Biochemist: The target is 1,4-dihydroxy-2-naphthoyl-CoA hydrolase from Myxococcota: MRNSTPAFPVGFADPDGAAGPVTIRQGVAWGELDALGHVNHTVYLRWFENARFAWFERVGIAALMRERGGAVGPILARVSCDYRIPVGFPDAILTSVRCVELGRSSLTLRNSVWSEQHQAVVAEGEVVGVMFDYAAKRSTPISEAVRAAIHTLDGAAMHA

The starting design is a 69-residue minibinder: SRLRAEVAAQLKRMMAGNPTQIILKDGAGAIAEVRQDEDGRVWVRVGDEWKPLDELTDEEFERLERALQ

Co-folded model of the target and the binder:
């Protein structure tokens, strides 16, 4: 097995030059390319999702979802992605995620995608989630335990 | 303290969706780097080398556990 890991770039995962608390590295698969030889734009949203789910594990949202059998959990209200540099193959990308805004029931996550081949941030985006109680069919407040975990993990980044 | 199996399960859940590596950071930099190999074994960066999770010393494991808090 090879023991090779690229250095994590300082300016990748955080607009202020600091990485976000959770970053996922993964390779680009050949099958993710479209007919123009670039990674299809929808794939970037899956990269955001992979990082977001790891973040859910860190802040206790994933555990809450498992405890409740999926009856309570975030529902996506909005996703945006700014595509800066097309990604090709071969490549590996690093997707960061951090919470930048936290409301009563809502959370806003920022993603950045850094490409090893380009040595640059190639895409950025935001996701707005709302904690939702599917049985009651309404939003529900983010619990104090989850809120505290988010502040511990992302507190410095949330409040510019 | 948590059991090593519980930590392994958490790390595997964070890597569901086919990432090759997770990097956890604080304001000072990387505090944990974790990979999963093709056989599902979890590897943790210790200094300049990668060690299987089940081969970490107790001190190394406690450091990883703190990074996951």
């Amino acid at each position: 097995m090879r023991n090779s890991t690229p250095a994590f770039p300082v300016g990748f995962a955080d607009p202020d030059g600091a990485a976000g608390p959770v970053t996922i590295r993964q390779g680009v698969a050949w099958g993710e390319l479209d007919a123009l030889g670039h990674v299809n734009h929808t794939v970037y949203l899956r990269w955001f999702e992979n990082a977001r789910f790891a973040w859910f594990e860190r802040v206790g949202i994933a555990a809450l979802m498992r405890e409740r059998g999926g009856a309570v959990g975030p529902i996506l209200a909005r996703v945006s992605c700014d595509y800066r540099i097309p990604v090709g193959f071969p490549d590996a990308i690093l997707t960061s995620v951090r919470c930048v805004e936290l409301g009563r029931s809502s959370l806003t996550l920022r993603n950045s995608v850094w490409s090893e081949q380009h040595q640059a941030v190639v895409a950025e985006g935001e996701v707005v989630g709302v904690m939702f109680d599917y049985a009651a069919k309404r939003s529900t407040p983010i619990s104090e335990a989850v809120r505290a975990a988010i502040h511990t993990l992302d507190g410095a980044a949330m409040h510019a | 303290s948590r059991l090593r199996a519980e930590v392994a399960a958490q790390l595997k859940r964070m890597m569901a969706g086919n990432p090759t590596q997770i990097i956890l950071k604080d304001g000072a930099g990387a505090i944990a780097e974790v990979r999963q190999d093709e056989d599902g074994r979890v590897w943790v960066r210790v200094g300049d080398e990668w060690k299987p999770l089940d081969e970490l010393t107790d001190e190394e494991f406690e450091r990883l556990e703190r990074a996951l808090q």

Where do they meet?

Structural biologist: The binder's first strand, T20 to K25, pairs through its backbone with target P21, T23 and R25. Its first helix lies against target A54, E57, R58 and R66. Every structure and outcome here is a computational prediction, judged at the interface, rather than a measurement.

Biochemist: Binder M14, in that helix, rests on target A54, E57 and R58, while E49 in strand four has no stable contact. Does M14I+E49D leave affinity intact?

Structural biologist: No, predicted affinity drops sharply, and no reliable pose emerges. Branched isoleucine may fit where methionine lay only poorly, though E49D could contribute.

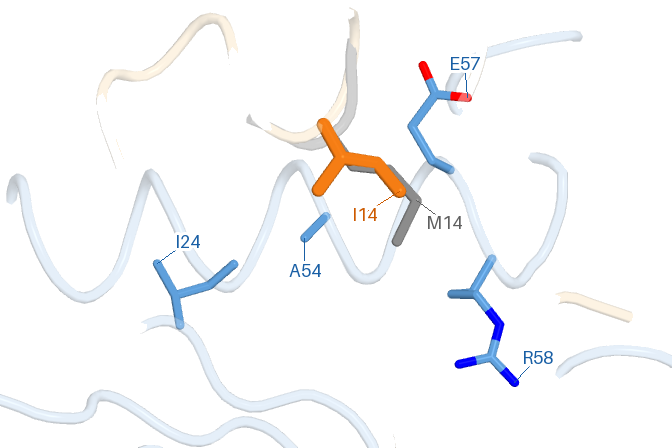
M14I near target A54, E57 and R58, with the old side chain gray, the new one orange and target residues blue. These views use one predicted model apiece and draw its polar contacts as dashes; the text follows the consensus of the predictions, so the two can differ.

Biochemist: Binder T20 hydrogen-bonds to target R25, and D37 in strand two has no lasting contact. Does T20H+D37V make a better binder?

Structural biologist: No, a much worse one in the predictions, with no dependable placement. Histidine may be unable to reproduce threonine's compact hydrogen bonding.

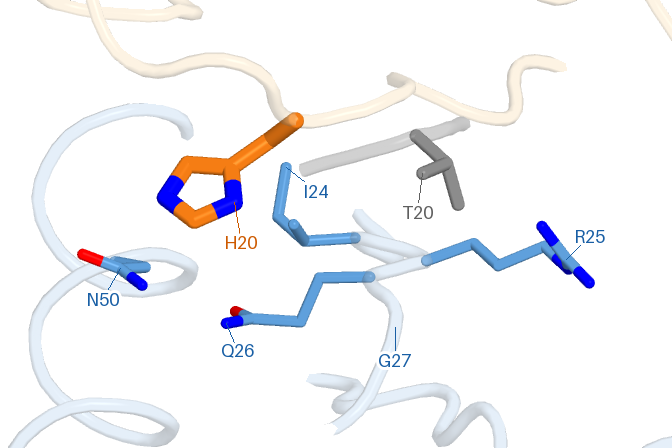
T20H beside target I24, R25 and N50.

Biochemist: Binder Q10, in helix one, grazes target E57, and loop residue G27 has no regular partner. Would Q10Y+G27P leave binding unaffected?

Structural biologist: No, predicted binding rises greatly, and this becomes the parent. Y10 packs against target E57 and P27 against T152. The pose shifts, bringing binder I22 and L24 onto target V22 and letting the K25 backbone bond to target R58. Added surface and a stiffer loop may both help.

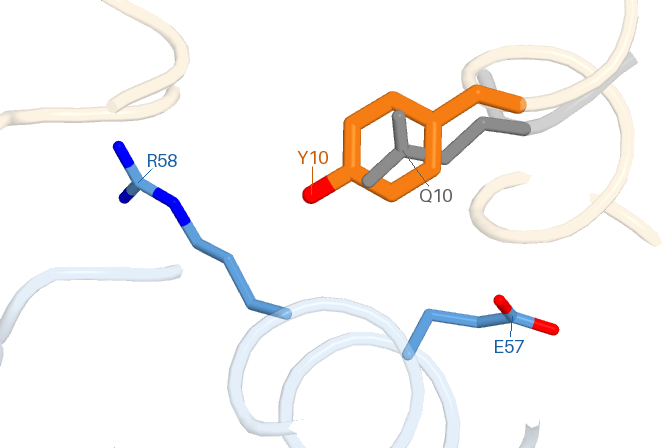
Q10Y beside target E57 and R58.

Biochemist: Binder R13, in helix one, forms a salt bridge with target E57 but lies against positive R66. Binder I22 touches target V22 and I24. Is R13E+I22L likely to hurt?

Structural biologist: Yes, it is predicted to hurt badly, leaving no convincing pose. Glutamate might suit R66, but it probably repels E57. Leucine may also disturb the strand's packing.

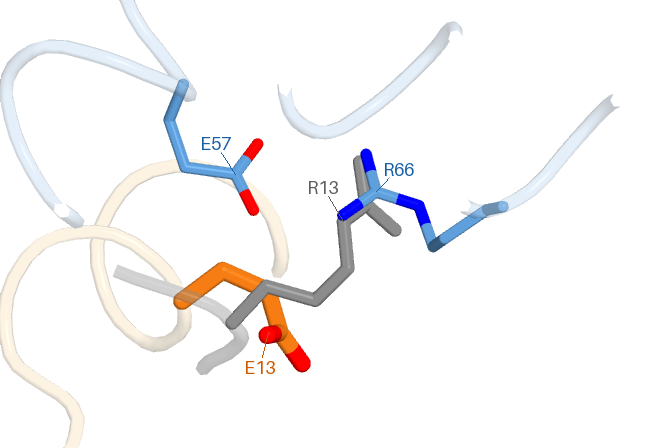
R13E with target E57 and R66.

Biochemist: Binder Y10 rests on target E57, while loop residue N18 has no stable contact. Does Y10F+N18F reduce affinity?

Structural biologist: Yes, computed affinity falls steeply. F10 touches target E57 and R58, and F18 finds no partner, so the contacts don't explain the loss.

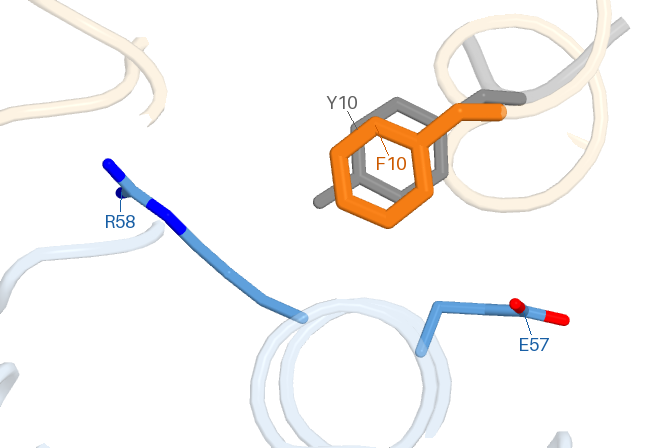
Y10F next to target E57 and R58.

Biochemist: In the pairing strand, binder Q21 lies on target R25, and I23 on F8 and T23. Does affinity survive Q21F+I23R intact?

Structural biologist: No, predicted affinity drops. Both backbone pairings persist, and F21 still lies on R25. Binder R23 gains a salt bridge to target D14 but gives up the packing on F8 and T23, possibly a poor trade.

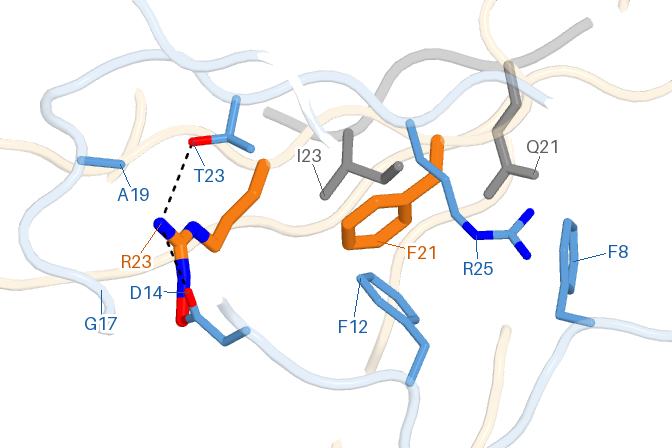
Q21F+I23R among target F8, D14, T23 and R25.

Biochemist: The parent thus keeps I23 on target F8 and T23, and its L68, in helix two, brushes target R58. Does I23L+L68I improve it?

Structural biologist: No, it is predicted to be about the same, so the parent stays. L23 loses the packing on target T23 but retains the backbone bond and the F8 contact, and I68 still brushes R58. Either aliphatic side chain seems adequate against F8.

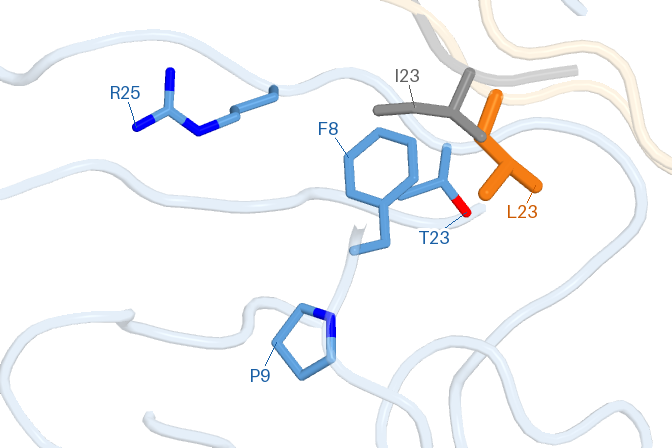
I23L near target F8 and T23.

Biochemist: Binder I22 sits on target V22 and I24, and the K25 backbone bonds to target P21 and R58. Would I22V+K25Y leave binding unchanged?

Structural biologist: No, modelled binding drops, and the pose is different. Binder V22 now touches target T23 and R25, while Y25 pairs with R25 and contacts I24, Q26 and N50. The strand seems to have slipped into a less favorable register.

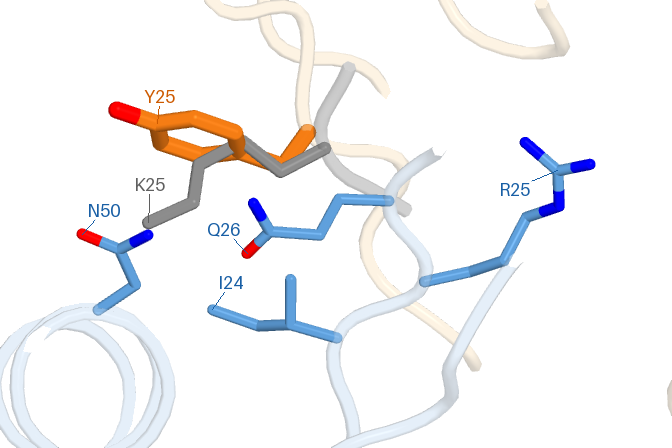
K25Y with target I24, R25, Q26 and N50, the old binder laid onto the new pose.

Biochemist: Neither binder A16, in a loop, nor E33, in strand two, holds a target contact. Is A16P+E33V likely to harm the interaction?

Structural biologist: No, it is expected to help, and this is the new parent. In a shifted pose, P16 grazes target N50 and V33 grazes V10, while binder T20 loses a hydrogen bond to the target R25 backbone. Such light contacts explain little, though proline may steady the loop.

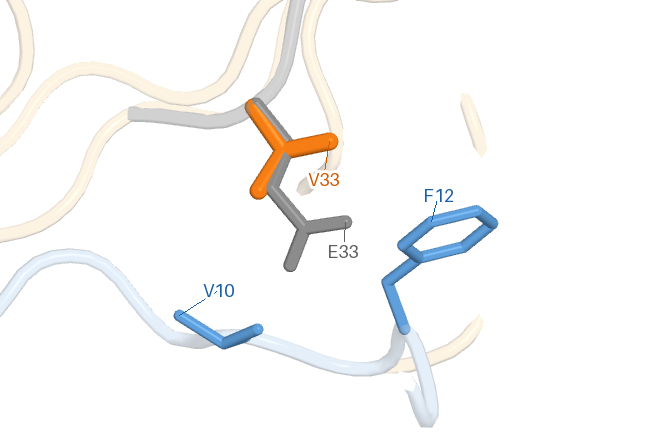
E33V near target V10 and F12, the old binder laid onto the new pose.

Biochemist: Binder K25 still bonds to target P21 and R58, and V44 in strand three has no regular contact. Does K25Y+V44M lower affinity?

Structural biologist: Yes, predicted affinity falls a long way. Y25 lies against target A19, G20 and P21 without either backbone bond, and M44 finds no partner. As the pose shifts, binder M14 picks up target R58, but L24 leaves V22 and R58. Accommodating the ring may pull the strand out of place.

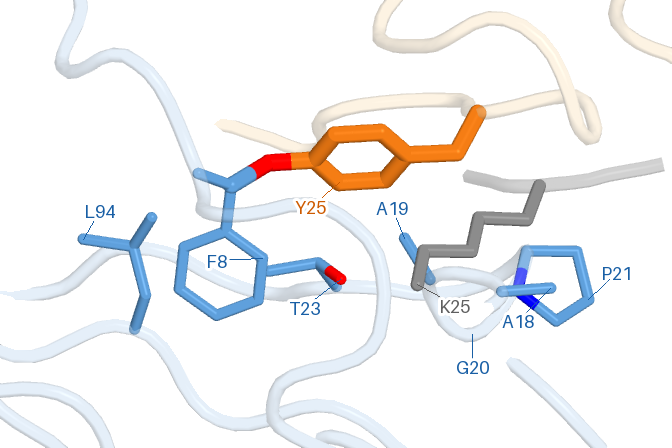
K25Y beside target A19, G20 and P21.

Biochemist: Binder R13 bridges to target E57 and touches R66, while L64 in helix two has no stable contact. Does R13Y+L64F preserve affinity?

Structural biologist: No, computed affinity drops heavily, with no trustworthy pose. Both replacements of R13 remove the charge that pairs with E57, suggesting that bridge matters, although neither comes alone.

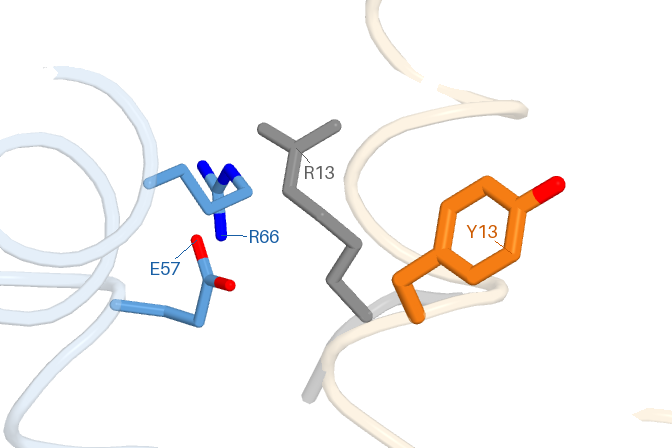
R13Y with target E57 and R66, the variant laid onto the parent's pose.

Biochemist: Take binder K25 again, bonded to target P21 and R58, along with the noncontacting E49. Does K25L+E49D make a better binder?

Structural biologist: No, the prediction is far worse. In a different pose, L25 pairs with target R25 and touches I24, Q26 and N50, while D49 stays unengaged. This resembles I22V+K25Y, so a hydrophobic residue here may encourage other strand alignments.

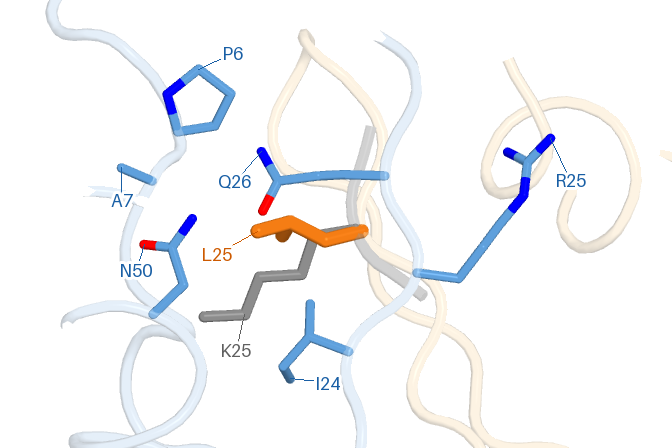
K25L with target I24, R25, Q26 and N50, the old binder laid onto the new pose.

Biochemist: Binder R45, in strand three, skims target F8 and P9, and loop residue D48 has no lasting contact. Is binding unaffected by R45L+D48N?

Structural biologist: No, predicted binding drops sharply, and the placement becomes uncertain. Those faint contacts don't account for it. The two charges might support the binder's own fold.

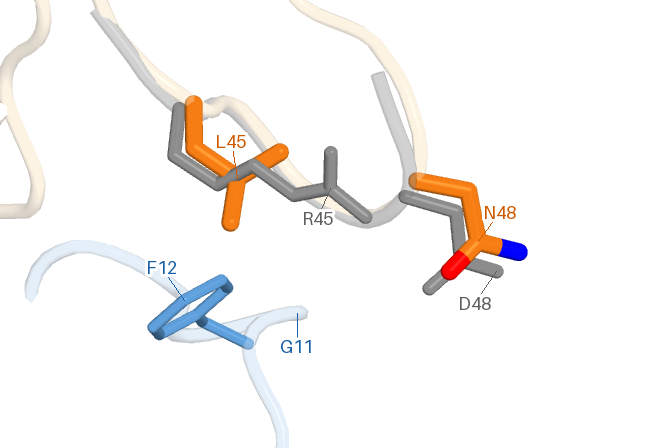
R45L+D48N with target G11 and F12, the variant laid onto the parent's pose.

Biochemist: Binder Q21 pairs with target R25, and I22 rests on target V22 and I24. Is Q21R+I22R likely to hurt?

Structural biologist: Yes, severely in the predictions, with no reliable pose. One arginine would face positive R25 and the other a hydrophobic patch, so either could be responsible.

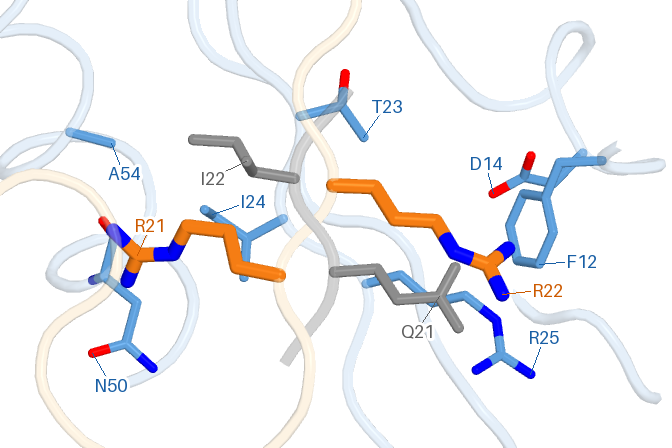
Q21R+I22R near target T23, I24 and R25, the variant laid onto the parent's pose.

Biochemist: Binder Q21 also lies along target R25, and D26, at the strand's end, just reaches R58. Does Q21E+D26N reduce affinity?

Structural biologist: No, it raises predicted affinity, and both mutations join the parent. E21 and N26 keep the same contacts, while a shift brings binder P27 onto target L153. Glutamate may complement R25's charge, although no salt bridge is modelled.

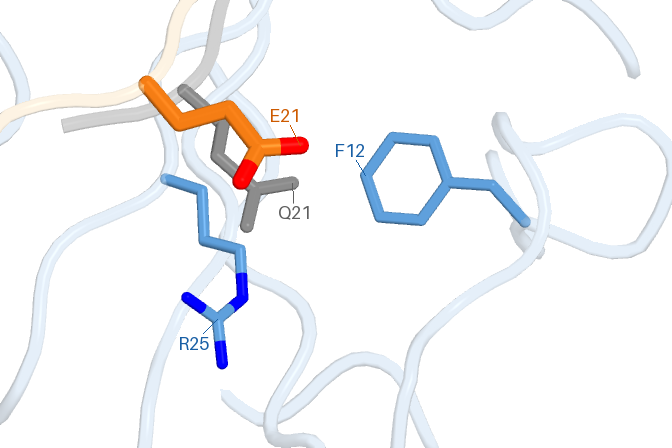
Q21E beside target F12 and R25.

Biochemist: With binder E21 on target R25 and N26 grazing R58, does E21H+N26T leave affinity intact?

Structural biologist: No, predicted affinity drops. H21 and T26 keep those contacts, but the pose shifts. Binder Y10 gains a hydrogen bond to target R58, and T20 pairs with and rests on R25. Meanwhile binder P16 leaves target I24 and N50, and K25 loses its bond to R58. Those losses, or the missing negative charge, may outweigh the gains.

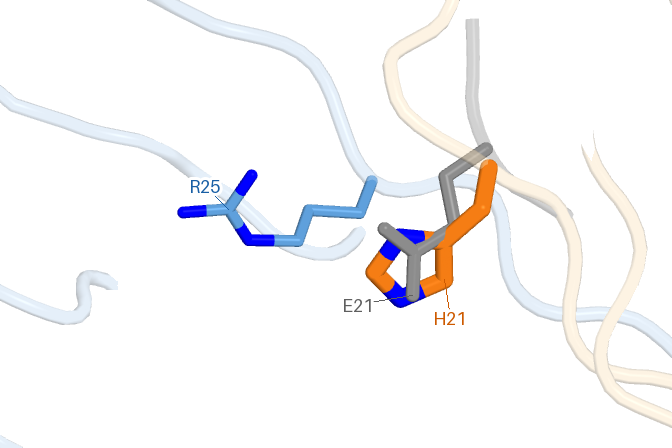
E21H beside target R25.

Biochemist: Which design comes out best?

Structural biologist: The one carrying Q10Y+A16P+Q21E+D26N+G27P+E33V, predicted to bind far better than the start, with a confidently modelled interface: SRLRAEVAAYLKRMMPGNPTEIILKNPAGAIAVVRQDEDGRVWVRVGDEWKPLDELTDEEFERLERALQ

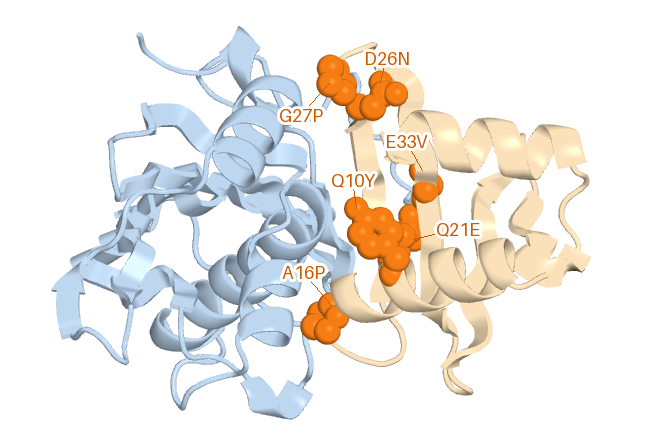
The final complex, with the target pale blue, the binder pale orange and side chains that differ from the start as orange spheres.

Biochemist: What does this target want from a binder?

Structural biologist: The predictions favor a strand paired with target P21, T23 and R25. It carries aliphatic side chains: I22 on target V22 and I24, isoleucine or leucine at 23 on F8, and L24 on V22 and R58. Glutamate is favored at binder position 21 and lysine at 25.

Alongside, they favor binder Y10, R13 and M14 around target E57, with arginine supplying the salt bridge. Loop prolines meet target I24 and N50 from position 16, and T152 and L153 from 27. The backbones of binder K25, A67 and L68 hold target R58.

They disfavor arginine at binder positions 21 to 23, tyrosine or leucine at 25, and the replacements tried for R13, M14, T20 and the R45 and D48 pair. Since the mutations all come in twos, each single-residue preference remains an inference.